How can a small set of loops grip a surface where greasy side chains lie among charges and hydrogen-bonding groups? Covering the greasy parts is generally favorable, but each polar group that loses its water needs a new partner. The target here is a bacterial Phage-Barnase-EndoU-ColicinE5/D-RelE like nuclease 2 domain-containing protein, and the binder is a 118-residue nanobody.

Target sequence: MDIVSTISKNGISIRLTDERWKHIILMHPALENKQAQILSTVKNPEYIFKGKGEELLAVFALSKRSYIVVVYKETENDGFIITAYETTDKLWLFKKEIIWNKLS

Starting nanobody: EVQLVESGGGLVQPGGSLRLSCAASGYTDDILQMGWYRQAPGKGREFVAAIERTGSTNYADSVKGRFTISRDNSKNTVYLQMNSLRAEDTAVYYCAASPYDSLGTVYWGQGTQVTVSS

The two are predicted to dock like this:
Amino acid sequence: MDIVSTISKNGISIRLTDERWKHIILMHPALENKQAQILSTVKNPEYIFKGKGEELLAVFALSKRSYIVVVYKETENDGFIITAYETTDKLWLFKKEIIWNKLS
Amino acid sequence: EVQLVESGGGLVQPGGSLRLSCAASGYTDDILQMGWYRQAPGKGREFVAAIERTGSTNYADSVKGRFTISRDNSKNTVYLQMNSLRAEDTAVYYCAASPYDSLGTVYWGQGTQVTVSS
């Protein structure tokens, strides 16, 4: 089982397991060549939104109309990526509670 | 909870057309996209096409120009118009719905058989 990782804005190691990666590319094939972008989005997001429950959504604009969203969880010491996707639904995304953004 | 019901599969000759439908019911408010996957005997399930709530579409390279996905915004229903069908399109076609902020949950339909015989 191969594991890659990145560091969140809170300094927490965030893992992307082989199993989660395979889920992402099955469901969202456009991300097949964007693993590095997924990891960098957690590390250097434009926004972090609060998801359902304890999930966090790290967000980065890919174009004028398209965003990559990485859904992850973290504790004090550990975290993992749950899924990732691209979306054009900016209105839905930006209704969520902002936890952190680059410009503040 | 979301339930997905596919219809429209069948037997067709090469070059023919079919239109698949997938109706979603239950709690659909957080669905990012709906789409179609297919699985031929002895192969893994592969992506075919997806459409977001915004209308943005994505297609597998193998079906571009031949298949069109569309959505009825009022009915939570997606359609797959399949034209210029080929023997390699033979598979069970599954509808899938992906929530925006799930724990990786995907809702799947039961599948509908498409058979293209020469």

Nothing here is measured: structures and binding effects alike are computational predictions. Numbering runs sequentially along each chain, without an antibody scheme. Each variant is made from and compared with the parent sequence, the best design so far.

## Variant 1: Y100K

Problem: Binder Tyr100, in the CDR3 loop, lies against target Tyr85, Asp89 and Trp92, hydrogen-bonding to Asp89 and, through its backbone, to Tyr85. What does Y100K do?

Solution: Predicted binding is about the same. Lysine keeps the backbone bond and the Trp92 contact, and its salt bridge to Asp89 may offset the lost ring.

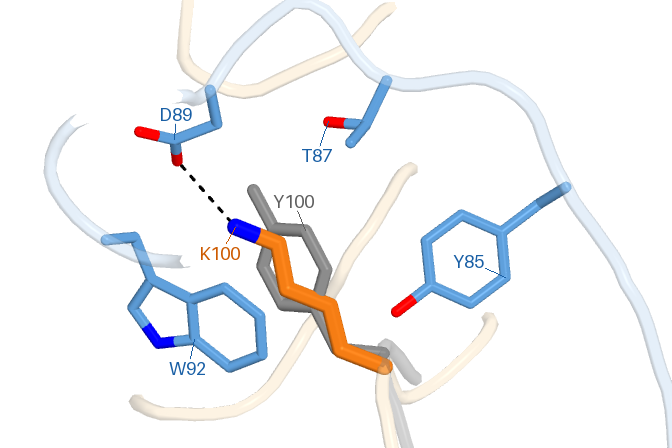
Y100K, with the old side chain gray, the new one orange, and target Tyr85, Asp89 and Trp92 blue. The close-ups each come from a single predicted structure, whose polar contacts are dashed; the discussion ignores those that don't recur across predictions.

## Variant 2: Y100H, D101I

Problem: Binder Asp101 pairs with target Lys96 and bonds to the Lys52 backbone, but sits near the target's like-charged Glu55. What if D101I accompanies Y100H?

Solution: Again, predicted binding hardly moves. Histidine touches target Asp89, Trp92 and Leu93, while isoleucine rests on Lys52. Relief from repulsion may balance the lost polar bonds.

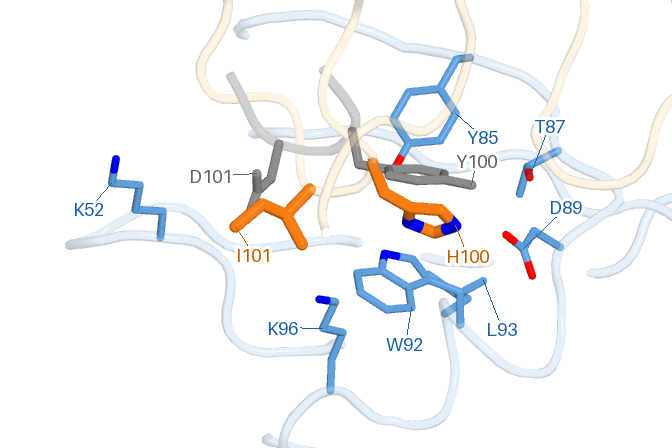
Y100H and D101I beside target Lys52, Asp89, Trp92 and Lys96.

## Variant 3: Y100R, D101N

Problem: The same binder pair faces target Asp89 and Lys96. How do arginine and asparagine fare?

Solution: Predicted binding is weaker. Arginine forms a salt bridge with Asp89, and asparagine leans on target Lys52. Those contacts perhaps fail to repay the lost pairing with Lys96.

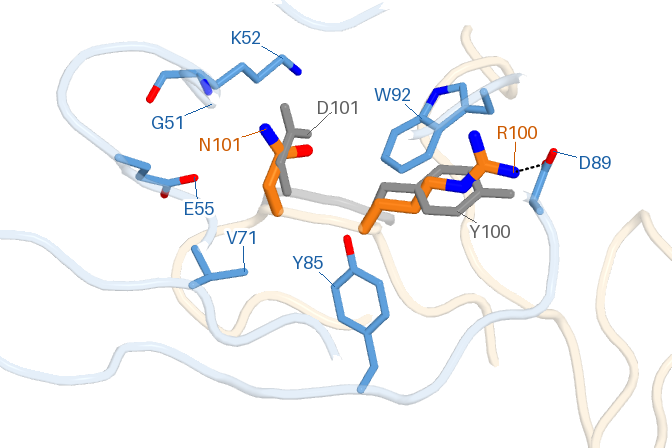
Y100R and D101N near target Lys52, Tyr85, Asp89 and Trp92.

## Variant 4: A96S, S98R, D101Y, L103S

Problem: Binder Ala96 and Ser98 graze target Met27, binder Leu103 skims target Arg20, Glu55 and Ile82, and Asp101 holds its salt bridge. What follows from mutating all four?

Solution: Predicted binding is much weaker, with no reliable bound arrangement. Bulky arginine and tyrosine may crowd the interface, but no single mutation can be blamed.

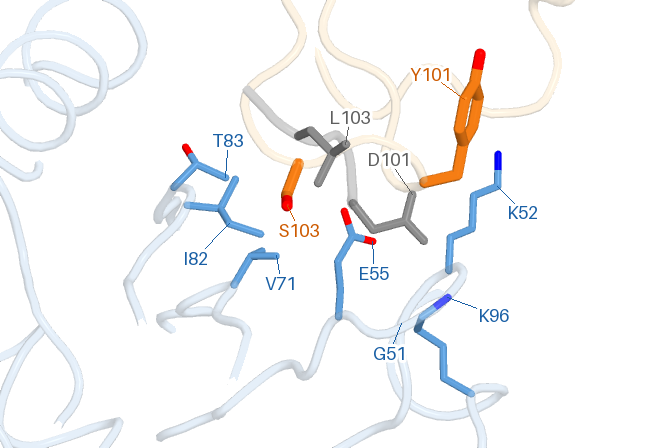
D101Y and L103S overlaid on the parent's pose, near target Lys52, Glu55, Ile82 and Lys96.

## Variant 5: L32G, S102G

Problem: Binder Leu32, in CDR1, rests on target Tyr85, while binder Ser102 brushes target Glu55, Val71, Ile82 and Thr83. What happens with glycine at both?

Solution: Predicted binding is stronger, and this becomes the parent sequence. Gly32 makes no lasting contact, but the Gly102 backbone bonds to Glu55, and binder Arg53 settles against target Trp92. Glycine's small size and flexibility may let the loops fit more closely.

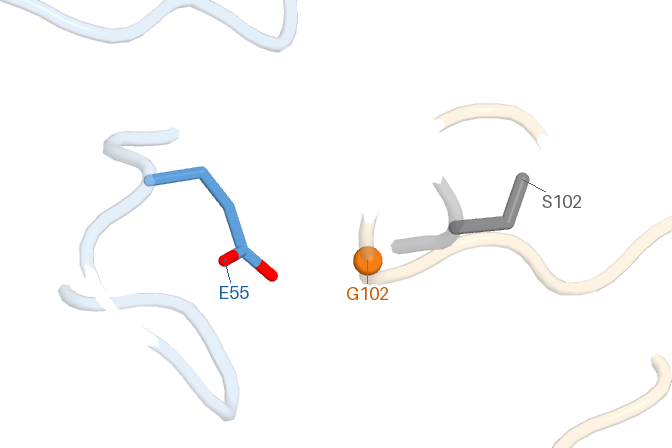
S102G beside target Glu55.

## Variant 6: P99W, G104S

Problem: Binder Pro99 has no stable target contact, and binder Gly104 only skims target His23 and Ile82. How do larger residues fare?

Solution: They give weaker predicted binding. Tryptophan finds no consistent partner, serine grazes Ile82, and binder Asp30 loses its salt bridge to target Lys52. In this loop, the added bulk seems to buy little.

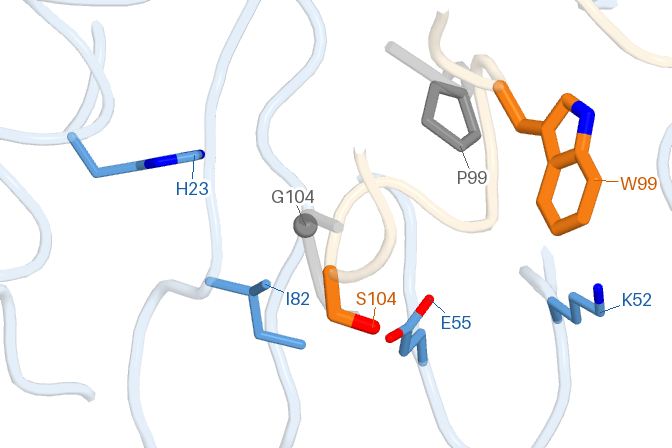
P99W and G104S with target His23, Lys52, Glu55 and Ile82.

## Variant 7: R53N, A96H, Y100L, D101E

Problem: Binder Arg53 and Asp101 form salt bridges with target Asp89 and Lys96, respectively. Binder Ala96 grazes target Met27, and Tyr100 covers target Tyr85, Thr87 and Trp92. What do these four mutations bring?

Solution: Binding is predicted to be far weaker, and no convincing complex emerges. Disturbing both salt bridges and an aromatic contact together is a plausible cause.

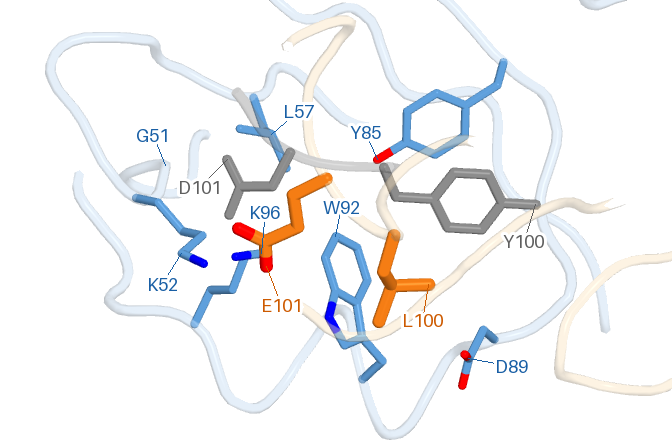
Y100L and D101E overlaid on the parent's pose, near target Tyr85, Trp92 and Lys96.

## Variant 8: E52K, S56T

Problem: In CDR2, binder Glu52 hydrogen-bonds to target Thr87 and Thr88, including the Thr88 backbone, and binder Ser56 touches Thr88. What does a charge reversal plus an extra methyl group do?

Solution: Predicted binding is much weaker, leaving the nanobody's placement uncertain. Lysine's side chain cannot accept hydrogen bonds as glutamate's does, which probably contributes.

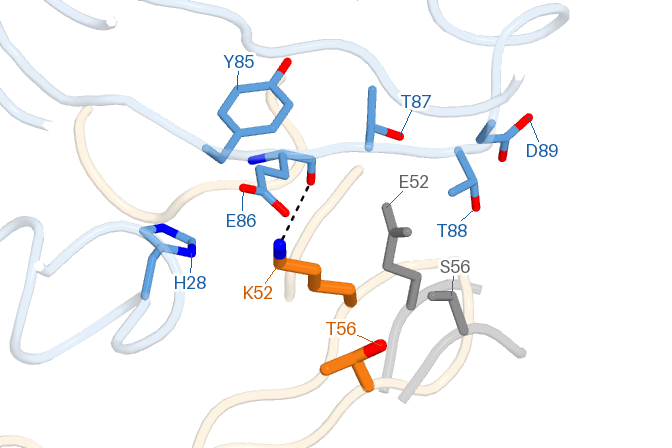
E52K and S56T near target Thr87, Thr88 and Asp89.

## Variant 9: V106L

Problem: Binder Val106 sits against target Met27. What difference does leucine, one carbon larger, make?

Solution: This mutation alone makes predicted binding much weaker. Leucine still touches Met27, so the contacts do not explain the result.

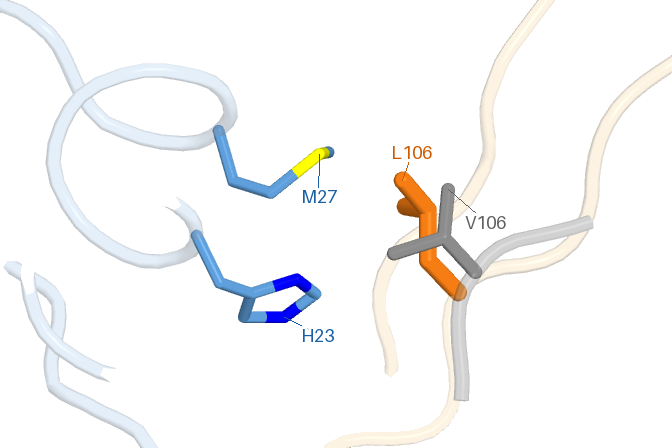
V106L beside target His23 and Met27.

## Variant 10: D30G, E52D, R53H, G102R

Problem: Binder Asp30 pairs with target Lys52, Glu52 holds the target threonines, Arg53 pairs with target Asp89, and Gly102 bonds to target Glu55. What if all four change?

Solution: The prediction is far weaker binding, without a dependable structure. Several polar links are probably disrupted at once, and their shares cannot be separated.

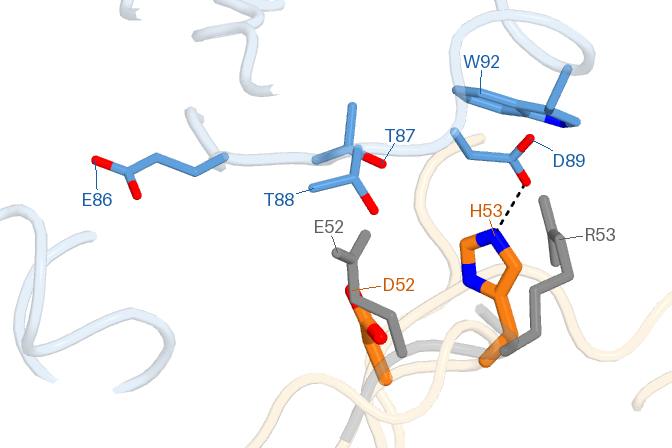
E52D and R53H with target Thr87, Thr88, Asp89 and Trp92.

## Variant 11: S98L, G102S

Problem: Binder Ser98 scarcely reaches target Met27, while the Gly102 backbone bonds to target Glu55. What comes of leucine at the first and a return to serine at the second?

Solution: Predicted binding is essentially unchanged. Leucine presses against Met27, but serine loses the Glu55 bond, so a gain and a loss may cancel.

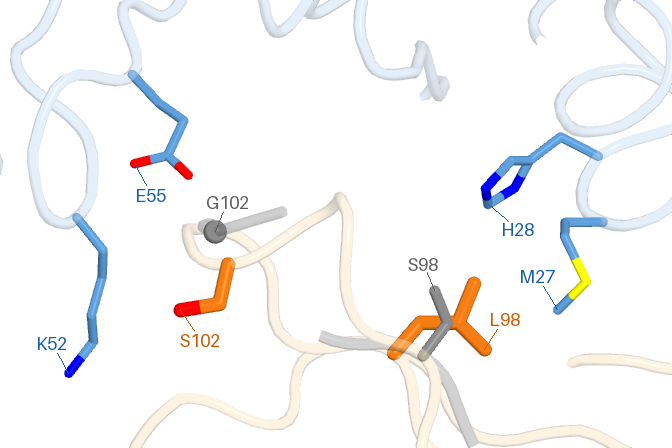
S98L and G102S near target Met27, His28 and Glu55.

## Variant 12: D30S, G32L, Q33Y, S56G

Problem: Binder Asp30, Gln33 and Ser56 contact target Lys52, the Met27 backbone and Thr88, respectively, while binder Gly32 has no regular partner. How does this set of mutations fare?

Solution: Much weaker binding is predicted. Tyr33 covers target Met27 and His28, and Leu32 meets target Tyr85 and Trp92. However, the Lys52 salt bridge, the Ser56 contact and binder Tyr100's backbone bond all disappear. A bulkier CDR1 may displace CDR3.

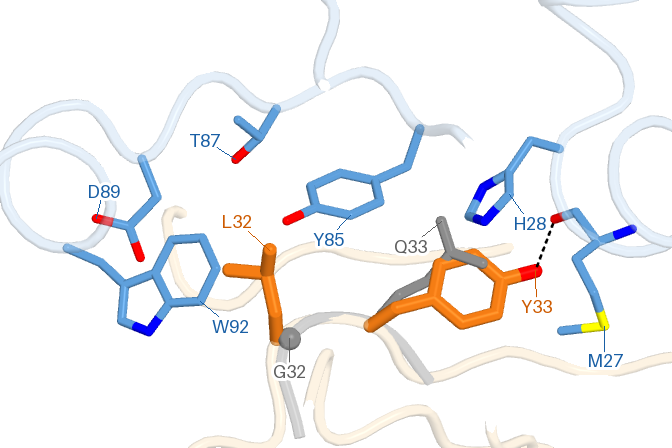
G32L and Q33Y with target Met27, His28, Tyr85 and Trp92.

## Variant 13: Q33T, E52M

Problem: Binder Gln33 bonds to the target's Met27 backbone, and binder Glu52 to its threonines. What do threonine and methionine do in their places?

Solution: Predicted binding becomes far weaker, and the complex is too uncertain to read. Methionine has roughly glutamate's reach but lacks its carboxylate, a likely part of the loss.

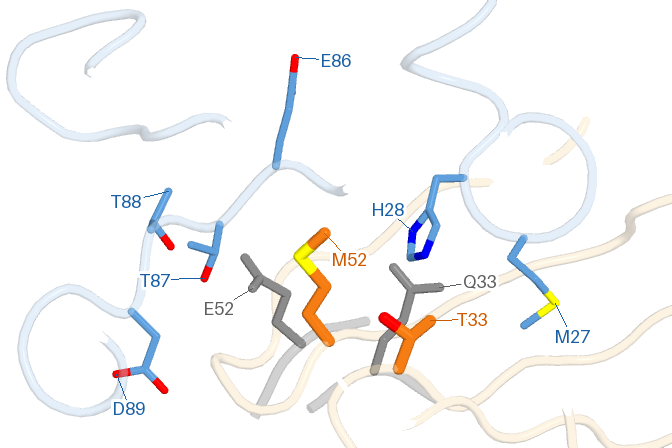
Q33T and E52M near target Met27, Thr87 and Thr88.

## Variant 14: E52L, R53Y, S56A, G102E

Problem: Binder Glu52, Arg53 and Ser56 line the target stretch from Thr87 to Asp89, and binder Gly102 bonds to target Glu55. What follows from a less polar CDR2 and an added acid?

Solution: Predicted binding is much weaker, with no trustworthy placement. Lost CDR2 hydrogen bonds and repulsion from Glu55 could both contribute.

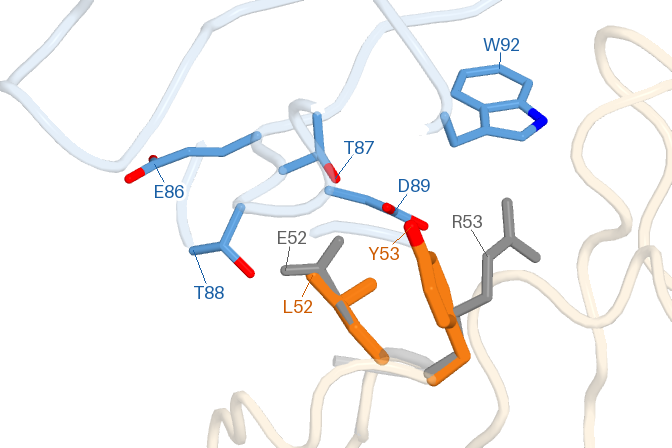
E52L and R53Y overlaid on the parent's pose, near target Thr87, Thr88, Asp89 and Trp92.

## Variant 15: E52N, S56L

Problem: Binder Glu52 and Ser56 both meet target Thr88. How do a neutral amide and a leucine compare?

Solution: They yield far weaker predicted binding and no well-defined complex. Asparagine may be too short for the threonines, and leucine may crowd them.

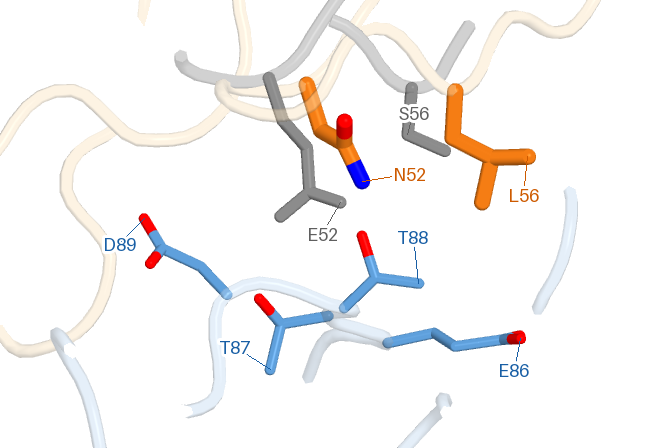
E52N and S56L beside target Thr87 and Thr88.

## Variant 16: D30Y, Y100L

Problem: Binder Asp30 pairs with target Lys52, and binder Tyr100 spans target Tyr85, Thr87 and Trp92. What happens when one position gains a ring and the other loses it?

Solution: Binding is predicted to be much weaker. Tyr30 finds no steady partner, and Leu100 touches only Trp92. Losing aromatic coverage with nothing to replace it may matter, although the salt bridge goes too.

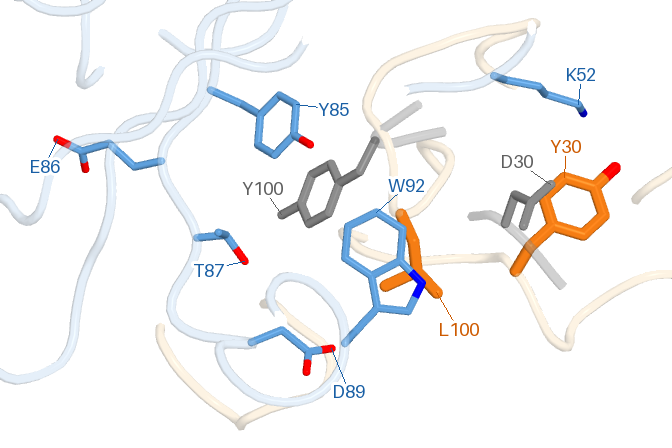
D30Y and Y100L with target Lys52, Tyr85, Thr87 and Trp92.

## Variant 17: E52D, S98L

Problem: Binder Glu52 bonds to both target threonines, and binder Ser98 grazes target Met27. What results from shortening the acid and enlarging the serine?

Solution: Predicted binding is weaker. Leucine reaches Met27, but aspartate holds no lasting contact, suggesting that this position needs length as well as charge.

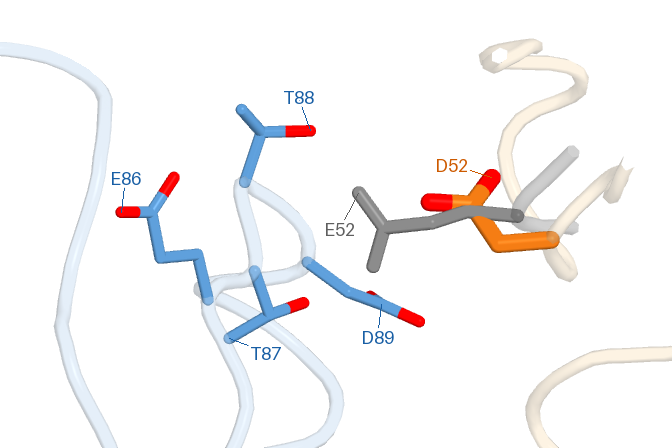
E52D near target Thr87 and Thr88.

## Variant 18: S98L

Problem: Binder Ser98 only brushes target Met27. What does S98L do alone?

Solution: Predicted binding is stronger, and Leu98 joins the parent sequence. It nestles against Met27, and this nonpolar contact apparently outweighs the hydrogen bonds that binder Gln33 and Tyr37 lose to the nearby target backbone. By comparison, G102S seems to mask the benefit in variant 11, and E52D to overturn it in variant 17.

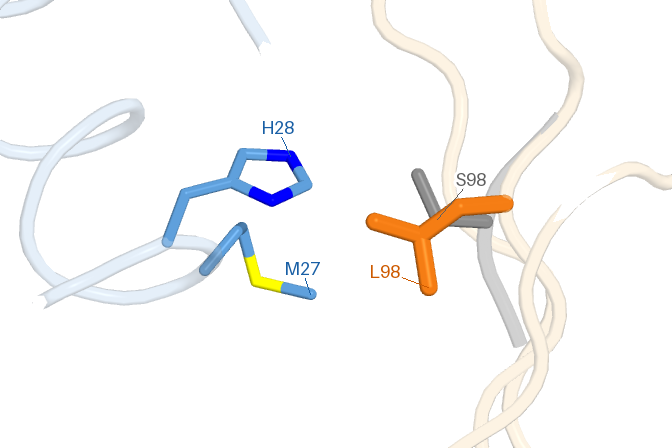
S98L beside target Met27 and His28.

## Variant 19: P99W, Y100L, L103G, V106T

Problem: Binder Pro99 has no stable contact, while Tyr100 touches target Tyr85, Asp89 and Trp92. Binder Leu103 rests on target Glu55, and binder Val106 on target Met27. What do these CDR3 mutations do together?

Solution: They give stronger predicted binding and are carried forward. Trp99 hydrogen-bonds to target His28 and lies against His28, Tyr85, Thr87 and Trp92, while Leu100 disengages and Thr106 only grazes Met27. The backbones of binder Gly102 and Gly104 now bond to Tyr85 and Glu55, respectively. The loop appears to shift, perhaps helped by Gly103, so that tryptophan inherits tyrosine's role. P99W and Y100L each appear in earlier losing variants, so the credit belongs to the combination.

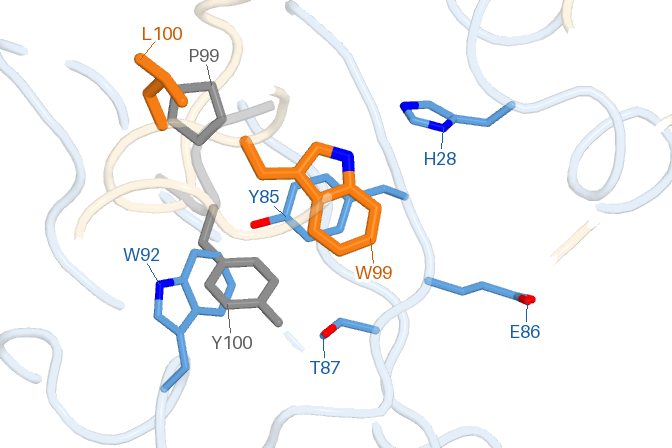
P99W and Y100L, with the old binder overlaid on the new pose, near target His28, Tyr85, Thr87 and Trp92.

## What the target asks of a binder

Variant 19 is the best design overall, with much stronger predicted binding than the start and a confidently modelled interface. It carries L32G, S98L, P99W, Y100L, S102G, L103G and V106T.

Final sequence: EVQLVESGGGLVQPGGSLRLSCAASGYTDDIGQMGWYRQAPGKGREFVAAIERTGSTNYADSVKGRFTISRDNSKNTVYLQMNSLRAEDTAVYYCAALWLDGGGTTYWGQGTQVTVSS

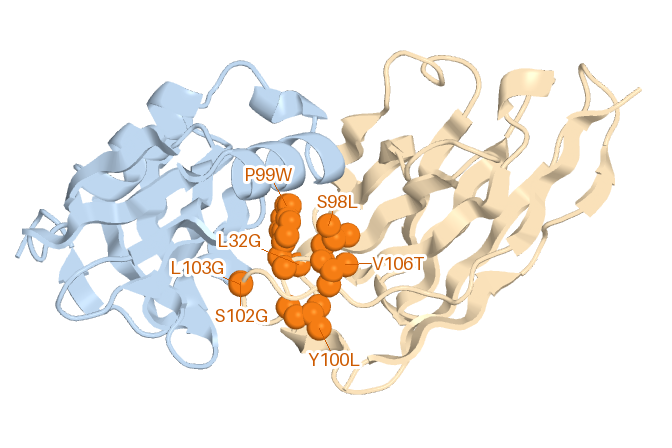
The final complex, with the target pale blue, the binder pale orange, and side chains that differ from the start as orange spheres.

The predictions favor nonpolar cover for target Met27, supplied by binder Tyr37, Leu98 and Trp108, with binder Phe47 on target Pro29. They also favor a CDR3 aromatic ring against target Tyr85 and Trp92, here Trp99 in a glycine-rich loop whose backbone bonds to the target at binder positions 102 and 104.

On the polar side, they favor a full-length glutamate at binder position 52 for target Thr87 and Thr88. Every variant that replaces it fares worse, though always alongside other mutations. The small binder residues Thr54 and Ser56 remain beside it, and binder Asp101 keeps its salt bridge to target Lys96, whereas the bridge from binder Asp30 appears dispensable.

The predictions argue against shortening, neutralizing or reversing the acid at binder position 52, putting leucine at 106, replacing glycine at 102, or swapping the ring at 100 for leucine without another ring to take its place.